Researcher: The target is the putative beta-lactamase-inhibitor-like PepSY-like domain-containing protein from Flavobacteriaceae.

Target sequence: MKLIKRFVLSIMTMSLLLACQSETKGQTPEAVKKSFKSKYPNESDPDWRKDKNGNFESHFKKDGEHYRADFAPNGEWIETESNIKKKELPKAILKVLEADFEDIKIVEIEKVDHATKGTFYDVEIKIDGKKKDLEFSSDGKRIN

Starting minibinder: MENMTFEELDKELTYLNFFRRRYRRDGYSSRAEYLYRRRLFRELLRHRNEAFPGEGELDPEDYLDDDDDDDEEEQ

Structure prediction before any mutation:
């Protein structure tokens, strides 16, 4: 890798960080902040970001896990995602993974609480060098 | 830049990973944005491992998508 390409990547890193900060600047509606506080009364000062659909993301850490809770501009909650550890994955899902897939590596697990879809788990696995996203309900039923 | 605390770096890496998962799950955003953020994630991860060796190294293979899905989006 040439030195010039590393320099360009470093500059791109700084530019993206500035863009992320501009997305967090005080544009979060009071209705959204109120809904966040109502839903997460023990969490204060999340990192707010506006997404490309005009919705608002609150980013926070709770009990060692990262969360993203999304709200519409009027304050309506859309979904909450958290990165969870394997021990927090419902055992029914672990059983299906062990039974139906051989030689897999679980890369990452997201728990998704969605306002209209309910709760599901998005398990990212690596099998034969390729990543695959498997979505399950808590009882181990495959959704996708 | 090189002044980022571990907490700031961890936060930015987390944002980029949430974006990656949202792109994969929902088709959120565009492939050009995904590739840009993947390069950024790789660079920030390298900086984390170099600047904060006491926090333990993270393996890029655990976070970065390899070859594969690129062909499907071009179709």
């Amino acid at each position: 890798m040439k030195l010039i390409k590393r320099f360009v990547l470093s500059i791109m890193t700084m530019s993206l960080l500035l863009a992320c900060q501009s997305e967090t600047k005080g544009q979060t509606p009071e209705a959204v902040k109120k809904s966040f506080k109502s839903k997460y009364p023990n969490e204060s000062d999340p990192d707010w970001r506006k997404d490309k659909n005009g919705n608002f993301e609150s980013h926070f850490k709770k009990d060692g896990e990262h969360y993203r809770a999304d709200f519409a501009p009027n304050g309506e909650w859309i979904e909450t995602e958290s990165n969870i550890k394997k021990k927090e994955l419902p055992k029914a899902i672990l059983k299906v993974l062990e039974a139906d897939f051989e030689d897999i590596k679980i890369v990452e697990i997201e728990k998704v609480d969605h306002a209209t879809k309910g709760t599901f788990y998005d398990v990212e696995i690596k099998i034969d060098g390729k990543k695959k996203d498997l979505e399950f309900s808590s009882d181990g039923k495959r959704i996708n | 830049m090189e002044n980022m605390t571990f907490e700031e770096l961890d936060k930015e890496l987390t944002y980029l990973n949430f974006f990656r998962r949202r792109y994969r799950r929902d088709g959120y955003s565009s492939r050009a944005e995904y590739l840009y953020r993947r390069r950024l994630f790789r660079e920030l991860l390298r900086h984390r491992n170099e600047a904060f060796p006491g926090e333990g190294e993270l393996d890029p293979e655990d976070y970065l998508d390899d070859d594969d899905d690129d062909d499907e989006e071009e179709q």

The effects on binding discussed here, structures and outcomes alike, come from computation rather than measurement.

What does Y15->N/D65->N do to the binder?

Modeller: It ranks far worse. Y15, in the first helix, lay against the target's D47, R49 and H59, hydrogen-bonding to D47, while loop residue D65 paired with the target's K131. The asparagines remove a ring and a charge together, and no reliable pose emerges, so the blame cannot be divided.

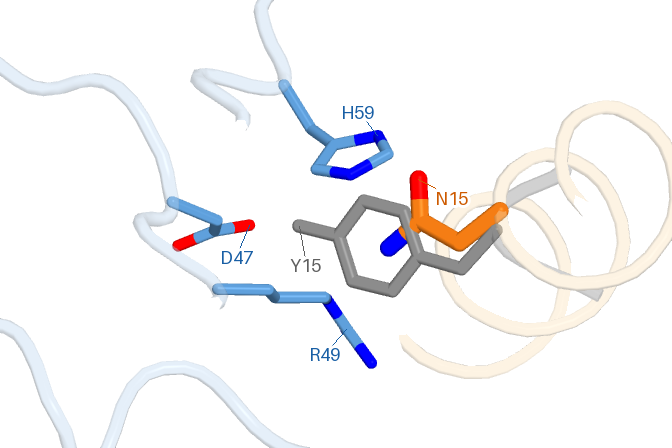
Y15->N near the target's D47, R49 and H59, with the old side chain gray, the new one orange and target residues blue. Here and below, any dashes link polar atoms that lie close in one sampled model; the description keeps to bonds found in a majority of the models.

Researcher: And the loop mutations S29->R/L64->E?

Modeller: They bring a predicted loss. S29 rested on the target's K52, which arginine only grazes, perhaps because like charges repel. Position 64 keeps its backbone hydrogen bond to the target's K131. The binder's R22 also trades the target's D51 and E57 for D70, E79 and E81.

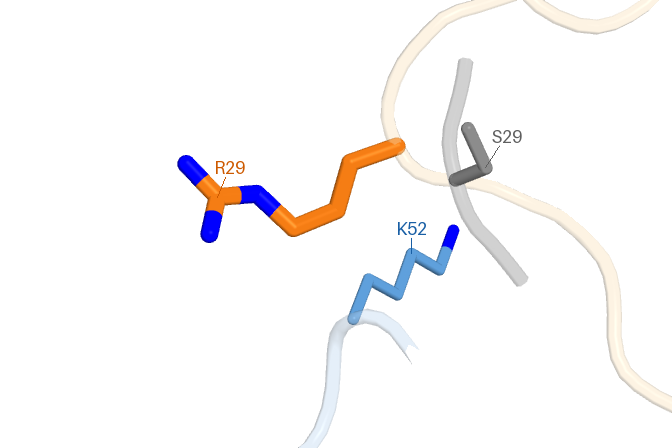
S29->R beside the target's K52, with the old binder overlaid on the new pose.

Researcher: What about Y15->R?

Modeller: This mutant ranks better and becomes the incumbent. Arginine still lies along the target's R49 and H59, but loses the hydrogen bond to D47 and puts positive charge near R49, so local contacts don't explain the gain. The binder's F18 now reaches the target's S82, and R22 moves toward D70 and E79, though a similar move accompanied the previous loss.

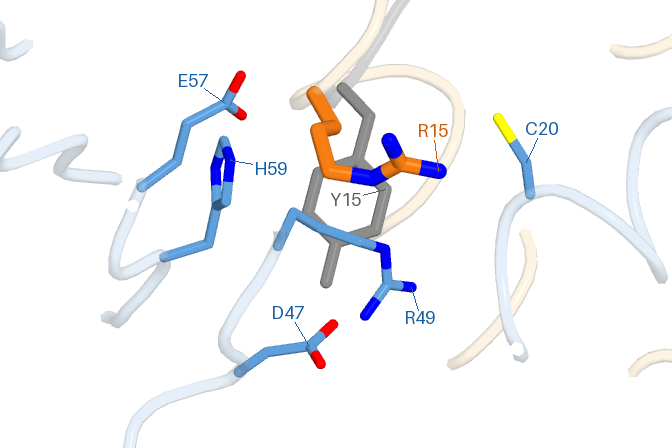
Y15->R among the target's D47, R49, E57 and H59.

Researcher: On that background, how does F18->Q/E43->L fare?

Modeller: The modelled interaction gets much weaker. F18, in the first helix, nestled among the target's H66, Y67, R68, E81, S82 and E110, whereas glutamine makes only glancing contacts. E43, in the second helix, merely brushed the target's L9, and leucine finds no lasting partner. The missing ring is the likelier cause.

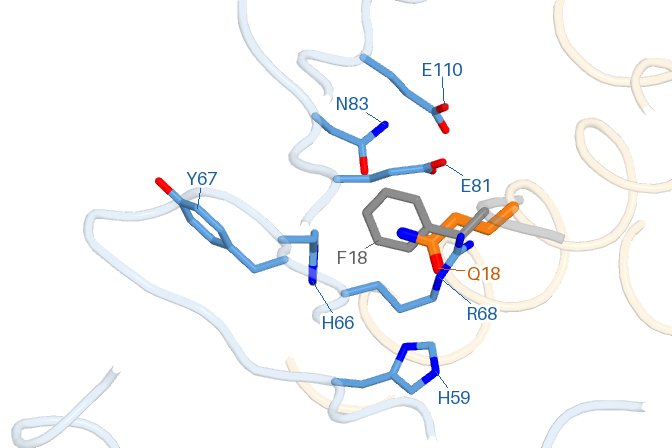
F18->Q with the target's H66, Y67, R68, E81 and neighbours.

Researcher: Does M4->N matter?

Modeller: The ranking is essentially unchanged, and the incumbent stays. Neither side chain at this loop position holds a contact with the target.

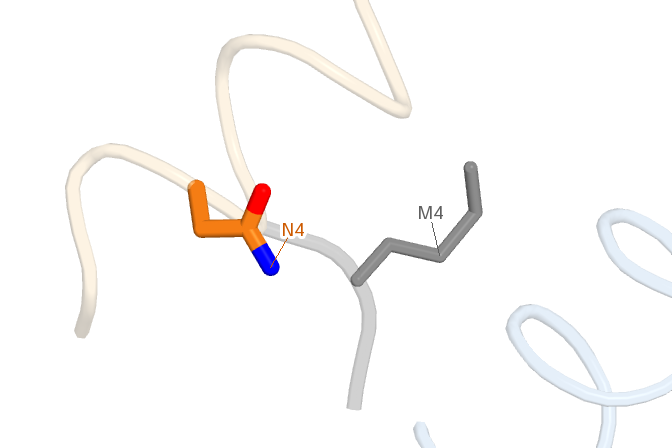
M4->N, with the old binder overlaid on the new pose and no target residue close enough to draw.

Researcher: What happens with N17->R in the first helix?

Modeller: It ranks about level and isn't kept. A hydrogen bond to the target's E108 becomes a salt bridge, but the binder's R21 loses its own bridge to E108. The arginines may simply compete for one carboxylate.

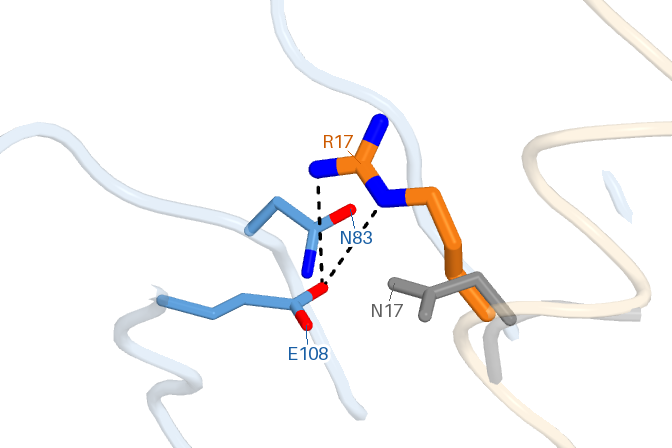
N17->R near the target's N83 and E108.

Researcher: And E61->D/D66->Q?

Modeller: That gives a predicted gain, and both mutations join R15 in the incumbent. Loop residue 61 swaps a salt bridge with the target's K126 for a backbone hydrogen bond to K131. D66, in the third helix, skimmed the target's G129 and K131, while glutamine has no stable contact. The binder's R20 and D65 also escape like charges on the target's K131 and E124, respectively. The acidic tail may settle more comfortably, but neither mutation can take the credit alone.

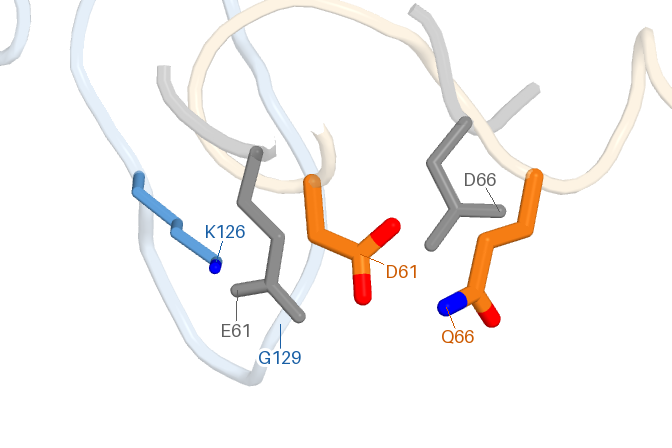
E61->D/D66->Q near the target's K126 and G129.

Researcher: How does T14->V/Y28->S compare?

Modeller: It ranks worse. Valine keeps the first helix against the target's H66 and adds H59. But Y28, in the following loop, lay on the target's D51 and hydrogen-bonded to D51 and R68. Serine has a hydroxyl without the reach, and only grazes the target's K52.

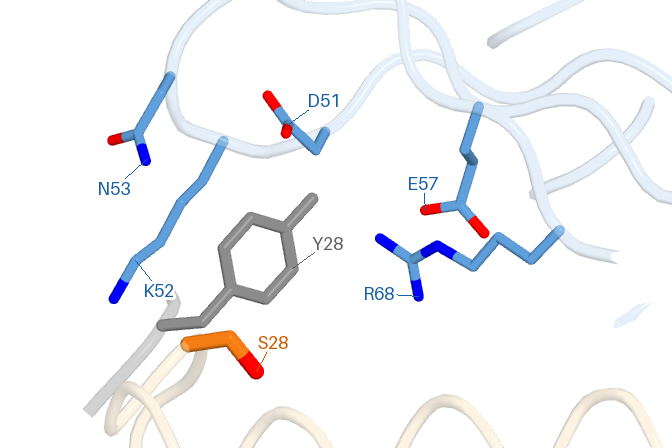
Y28->S near the target's D51, K52 and R68.

Researcher: Then what does Y28->S do alone?

Modeller: The predicted loss is large. The same hydrogen bonds vanish, and the binder's R21 loses its bridge to the target's E124. This isolates Y28 as important, probably because its ring both supplies contact surface and positions the hydroxyl.

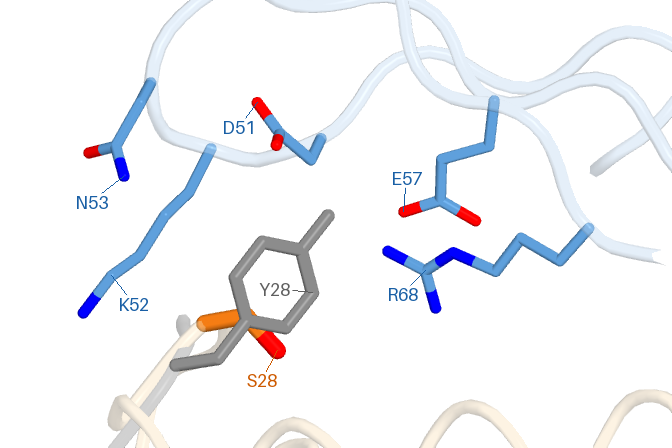
Y28->S on its own, with the target's D51, K52 and R68.

Researcher: What about R21->Y?

Modeller: It ranks far below the incumbent. R21 reached from the first helix into an acidic cluster on the target's strands, bridging E108, D122, E124 and D133 and hydrogen-bonding to the D122 backbone. The mutant has no dependable pose, plausibly because neutral tyrosine cannot offset that concentrated charge.

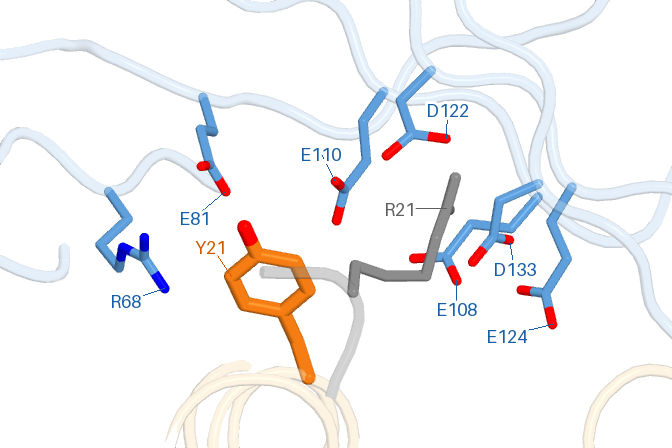
R21->Y amid the target's E108, E110, D122, E124 and D133.

Researcher: And R24->Y, a helical turn along?

Modeller: The modelled interaction weakens sharply, and the binder's placement becomes uncertain. R24 formed salt bridges with the target's E124 and D133. Although it shares those partners with R21, its charge seems not to be redundant.

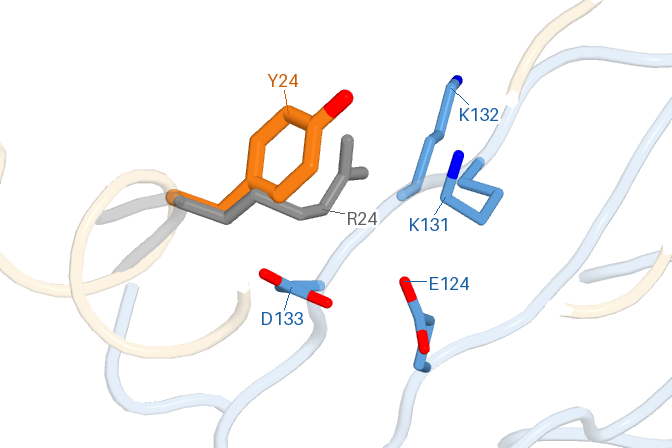
R24->Y near the target's E124 and D133.

Researcher: What does E55->A do?

Modeller: There is no appreciable change, so it isn't carried forward. This binder loop position makes no persistent target contact with either side chain.

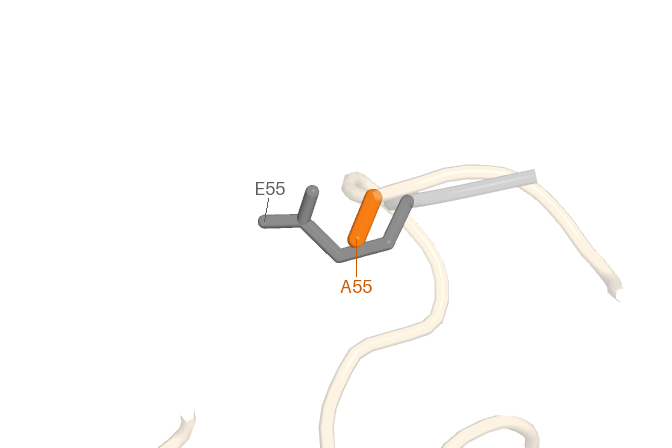
E55->A, with no target residue close enough to draw.

Researcher: How about F18->V?

Modeller: It ranks much worse, with no trustworthy pose. Phenylalanine spanned the target's H66 to R68, E81 to N83, and E110. Valine is hydrophobic but short and less suited to a helix, which suggests this site needs a broad side chain as well as a nonpolar one.

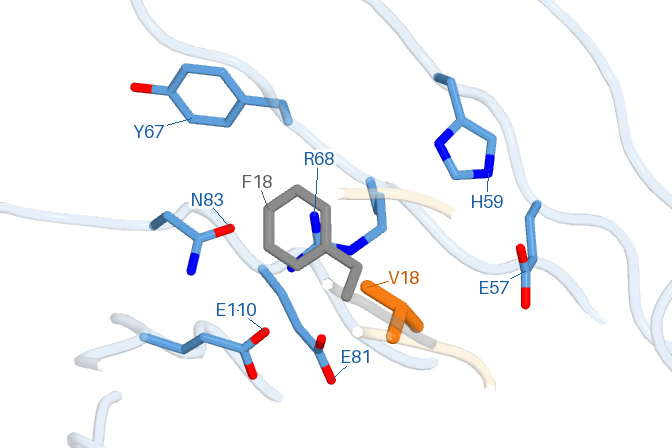
F18->V near the target's Y67, R68, E81, N83 and E110.

Researcher: And D10->Y/R46->Q?

Modeller: The result is a large predicted loss. D10, in the first helix, hydrogen-bonded to the target's H66, while R46, in the second, sat near the like-charged R6 of the target. Removing that repulsion ought to help, so I suspect the bulky tyrosine, but without a credible pose that remains a guess.

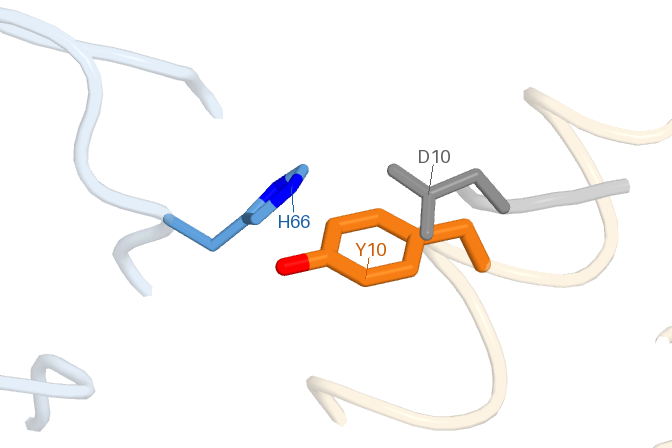
D10->Y beside the target's H66, with the mutant overlaid on the earlier design's pose.

Researcher: What comes of Y28->S/E57->I?

Modeller: This ranks worse. Serine again gives up the hydrogen bonds to the target's D51 and R68, while binder loop position 57 has no steady contact before or after. The contacts don't explain why the drop is smaller than with Y28->S alone.

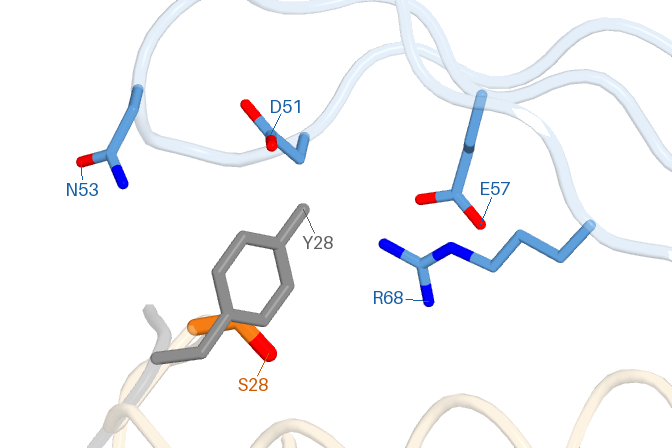
Y28->S with the target's D51, N53, E57 and R68.

Researcher: What about K11->Y/D26->K, both in the first helix?

Modeller: The modelled interaction becomes far weaker, and no pose is convincing. K11 formed a salt bridge with the target's D47, which tyrosine cannot replace. D26 lay near the target's E79, where lysine looks complementary. Either that hoped-for attraction is outweighed or lysine itself does harm.

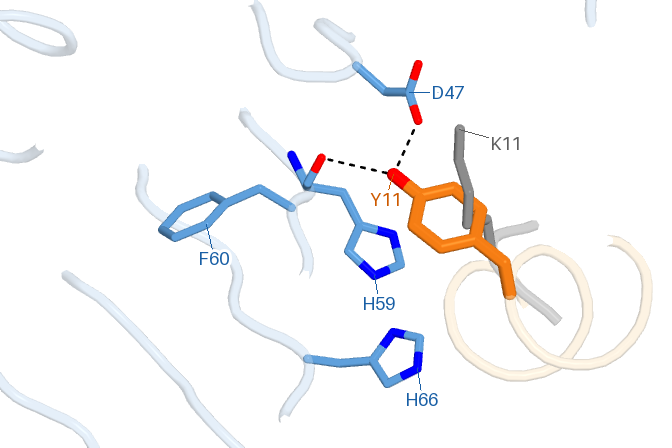
K11->Y near the target's D47, H59 and H66.

Researcher: And F19->Q/Y36->R?

Modeller: That is a heavy predicted loss. Position 19 only skims the target's R68 with either side chain, and position 36, in the second helix, still rests on the target's L16. The binder's Y28 loses its hydrogen bond to the target's D51, and the like-charge pairings of R20 and D65 return. The aromatics may help support the binder's own shape, though these contacts can't establish that.

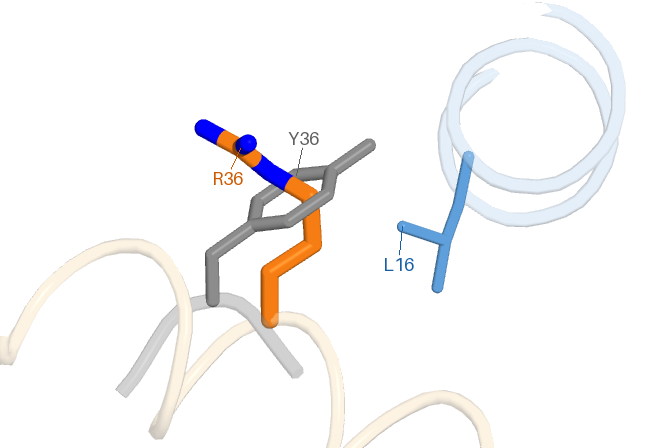
Y36->R against the target's L16.

Researcher: How does N17->H/Y63->S rank?

Modeller: Far worse. Histidine preserves the hydrogen bond to the target's E108 and also lies against it, while loop residue Y63 had only light contact with the target's E108 and K131. The binder's R22 shifts from the target's D70 back toward D51 and E57, but the direct contacts offer little explanation for so large a drop.

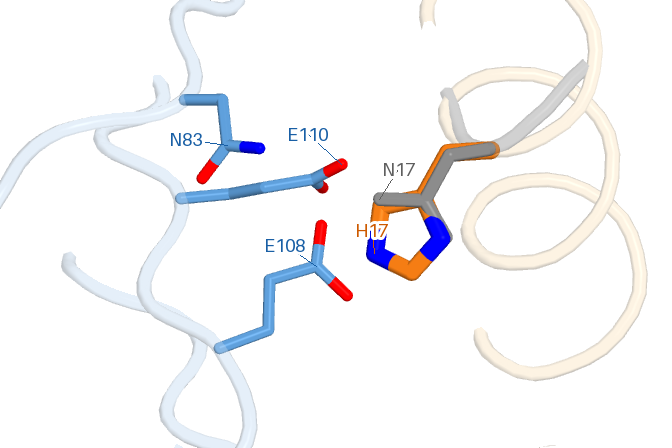
N17->H near the target's N83, E108 and E110.

Researcher: What if R15->Y restores the original residue?

Modeller: The mutant ranks much worse. Tyrosine still lies on the target's R49 and H59, but the binder's F18 loses contact with the target's E81 and S82. Arginine is thus favored in both backgrounds, perhaps through how it seats the helix.

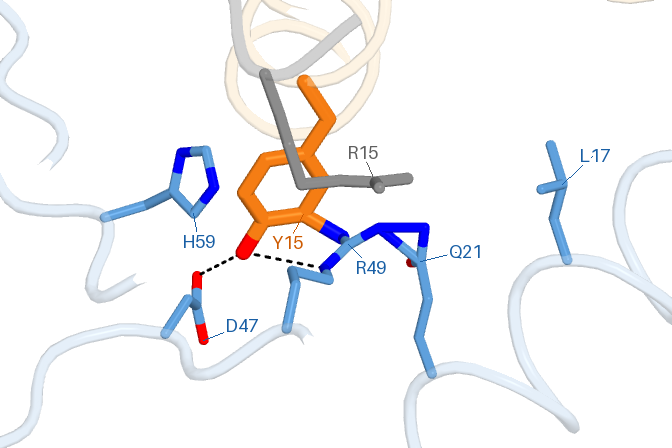
R15->Y near the target's D47, R49 and H59.

Researcher: Which design comes out on top, and what does this target want?

Modeller: The incumbent carrying Y15->R/E61->D/D66->Q ranks far better than the start, with a confidently predicted interface.

Final sequence: MENMTFEELDKELTRLNFFRRRYRRDGYSSRAEYLYRRRLFRELLRHRNEAFPGEGELDPDDYLDQDDDDDEEEQ

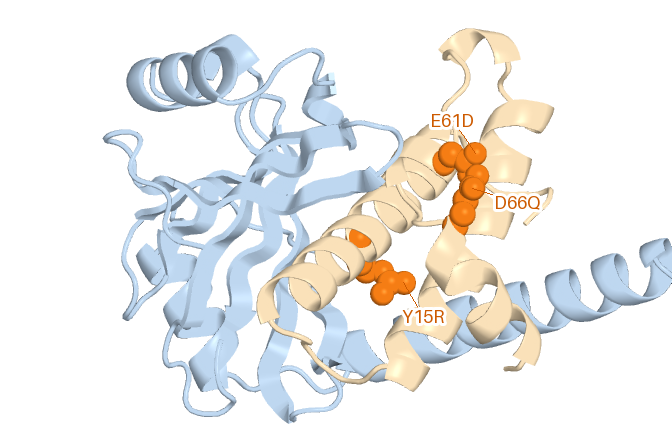
The final complex, with the target pale blue, the binder pale orange and side chains that differ from the start as orange spheres.

The predictions favor an arginine-rich first helix laid across the target's acidic strands. Binder R21 and R24 carry the contact around the target's E124 and D133, while R20, R22 and R25, never mutated here, add salt bridges. The favored binder also has a broad aromatic at 18 against the target's H66 to R68, tyrosine at 28 reaching the target's D51 and R68, and arginine at 15 despite the nearby like charge. In the tail, D61 and Q66 are favored as a pair, beside the target's K131.

The predictions disfavor tyrosine at binder positions 21 and 24, and smaller side chains at 18 or 28. They also suggest caution with D10, K11, F19, Y36 and Y63, though those were changed only in pairs. Neither an extra arginine at 17 nor the mutations at 4 and 55, away from the interface, offer a predicted gain.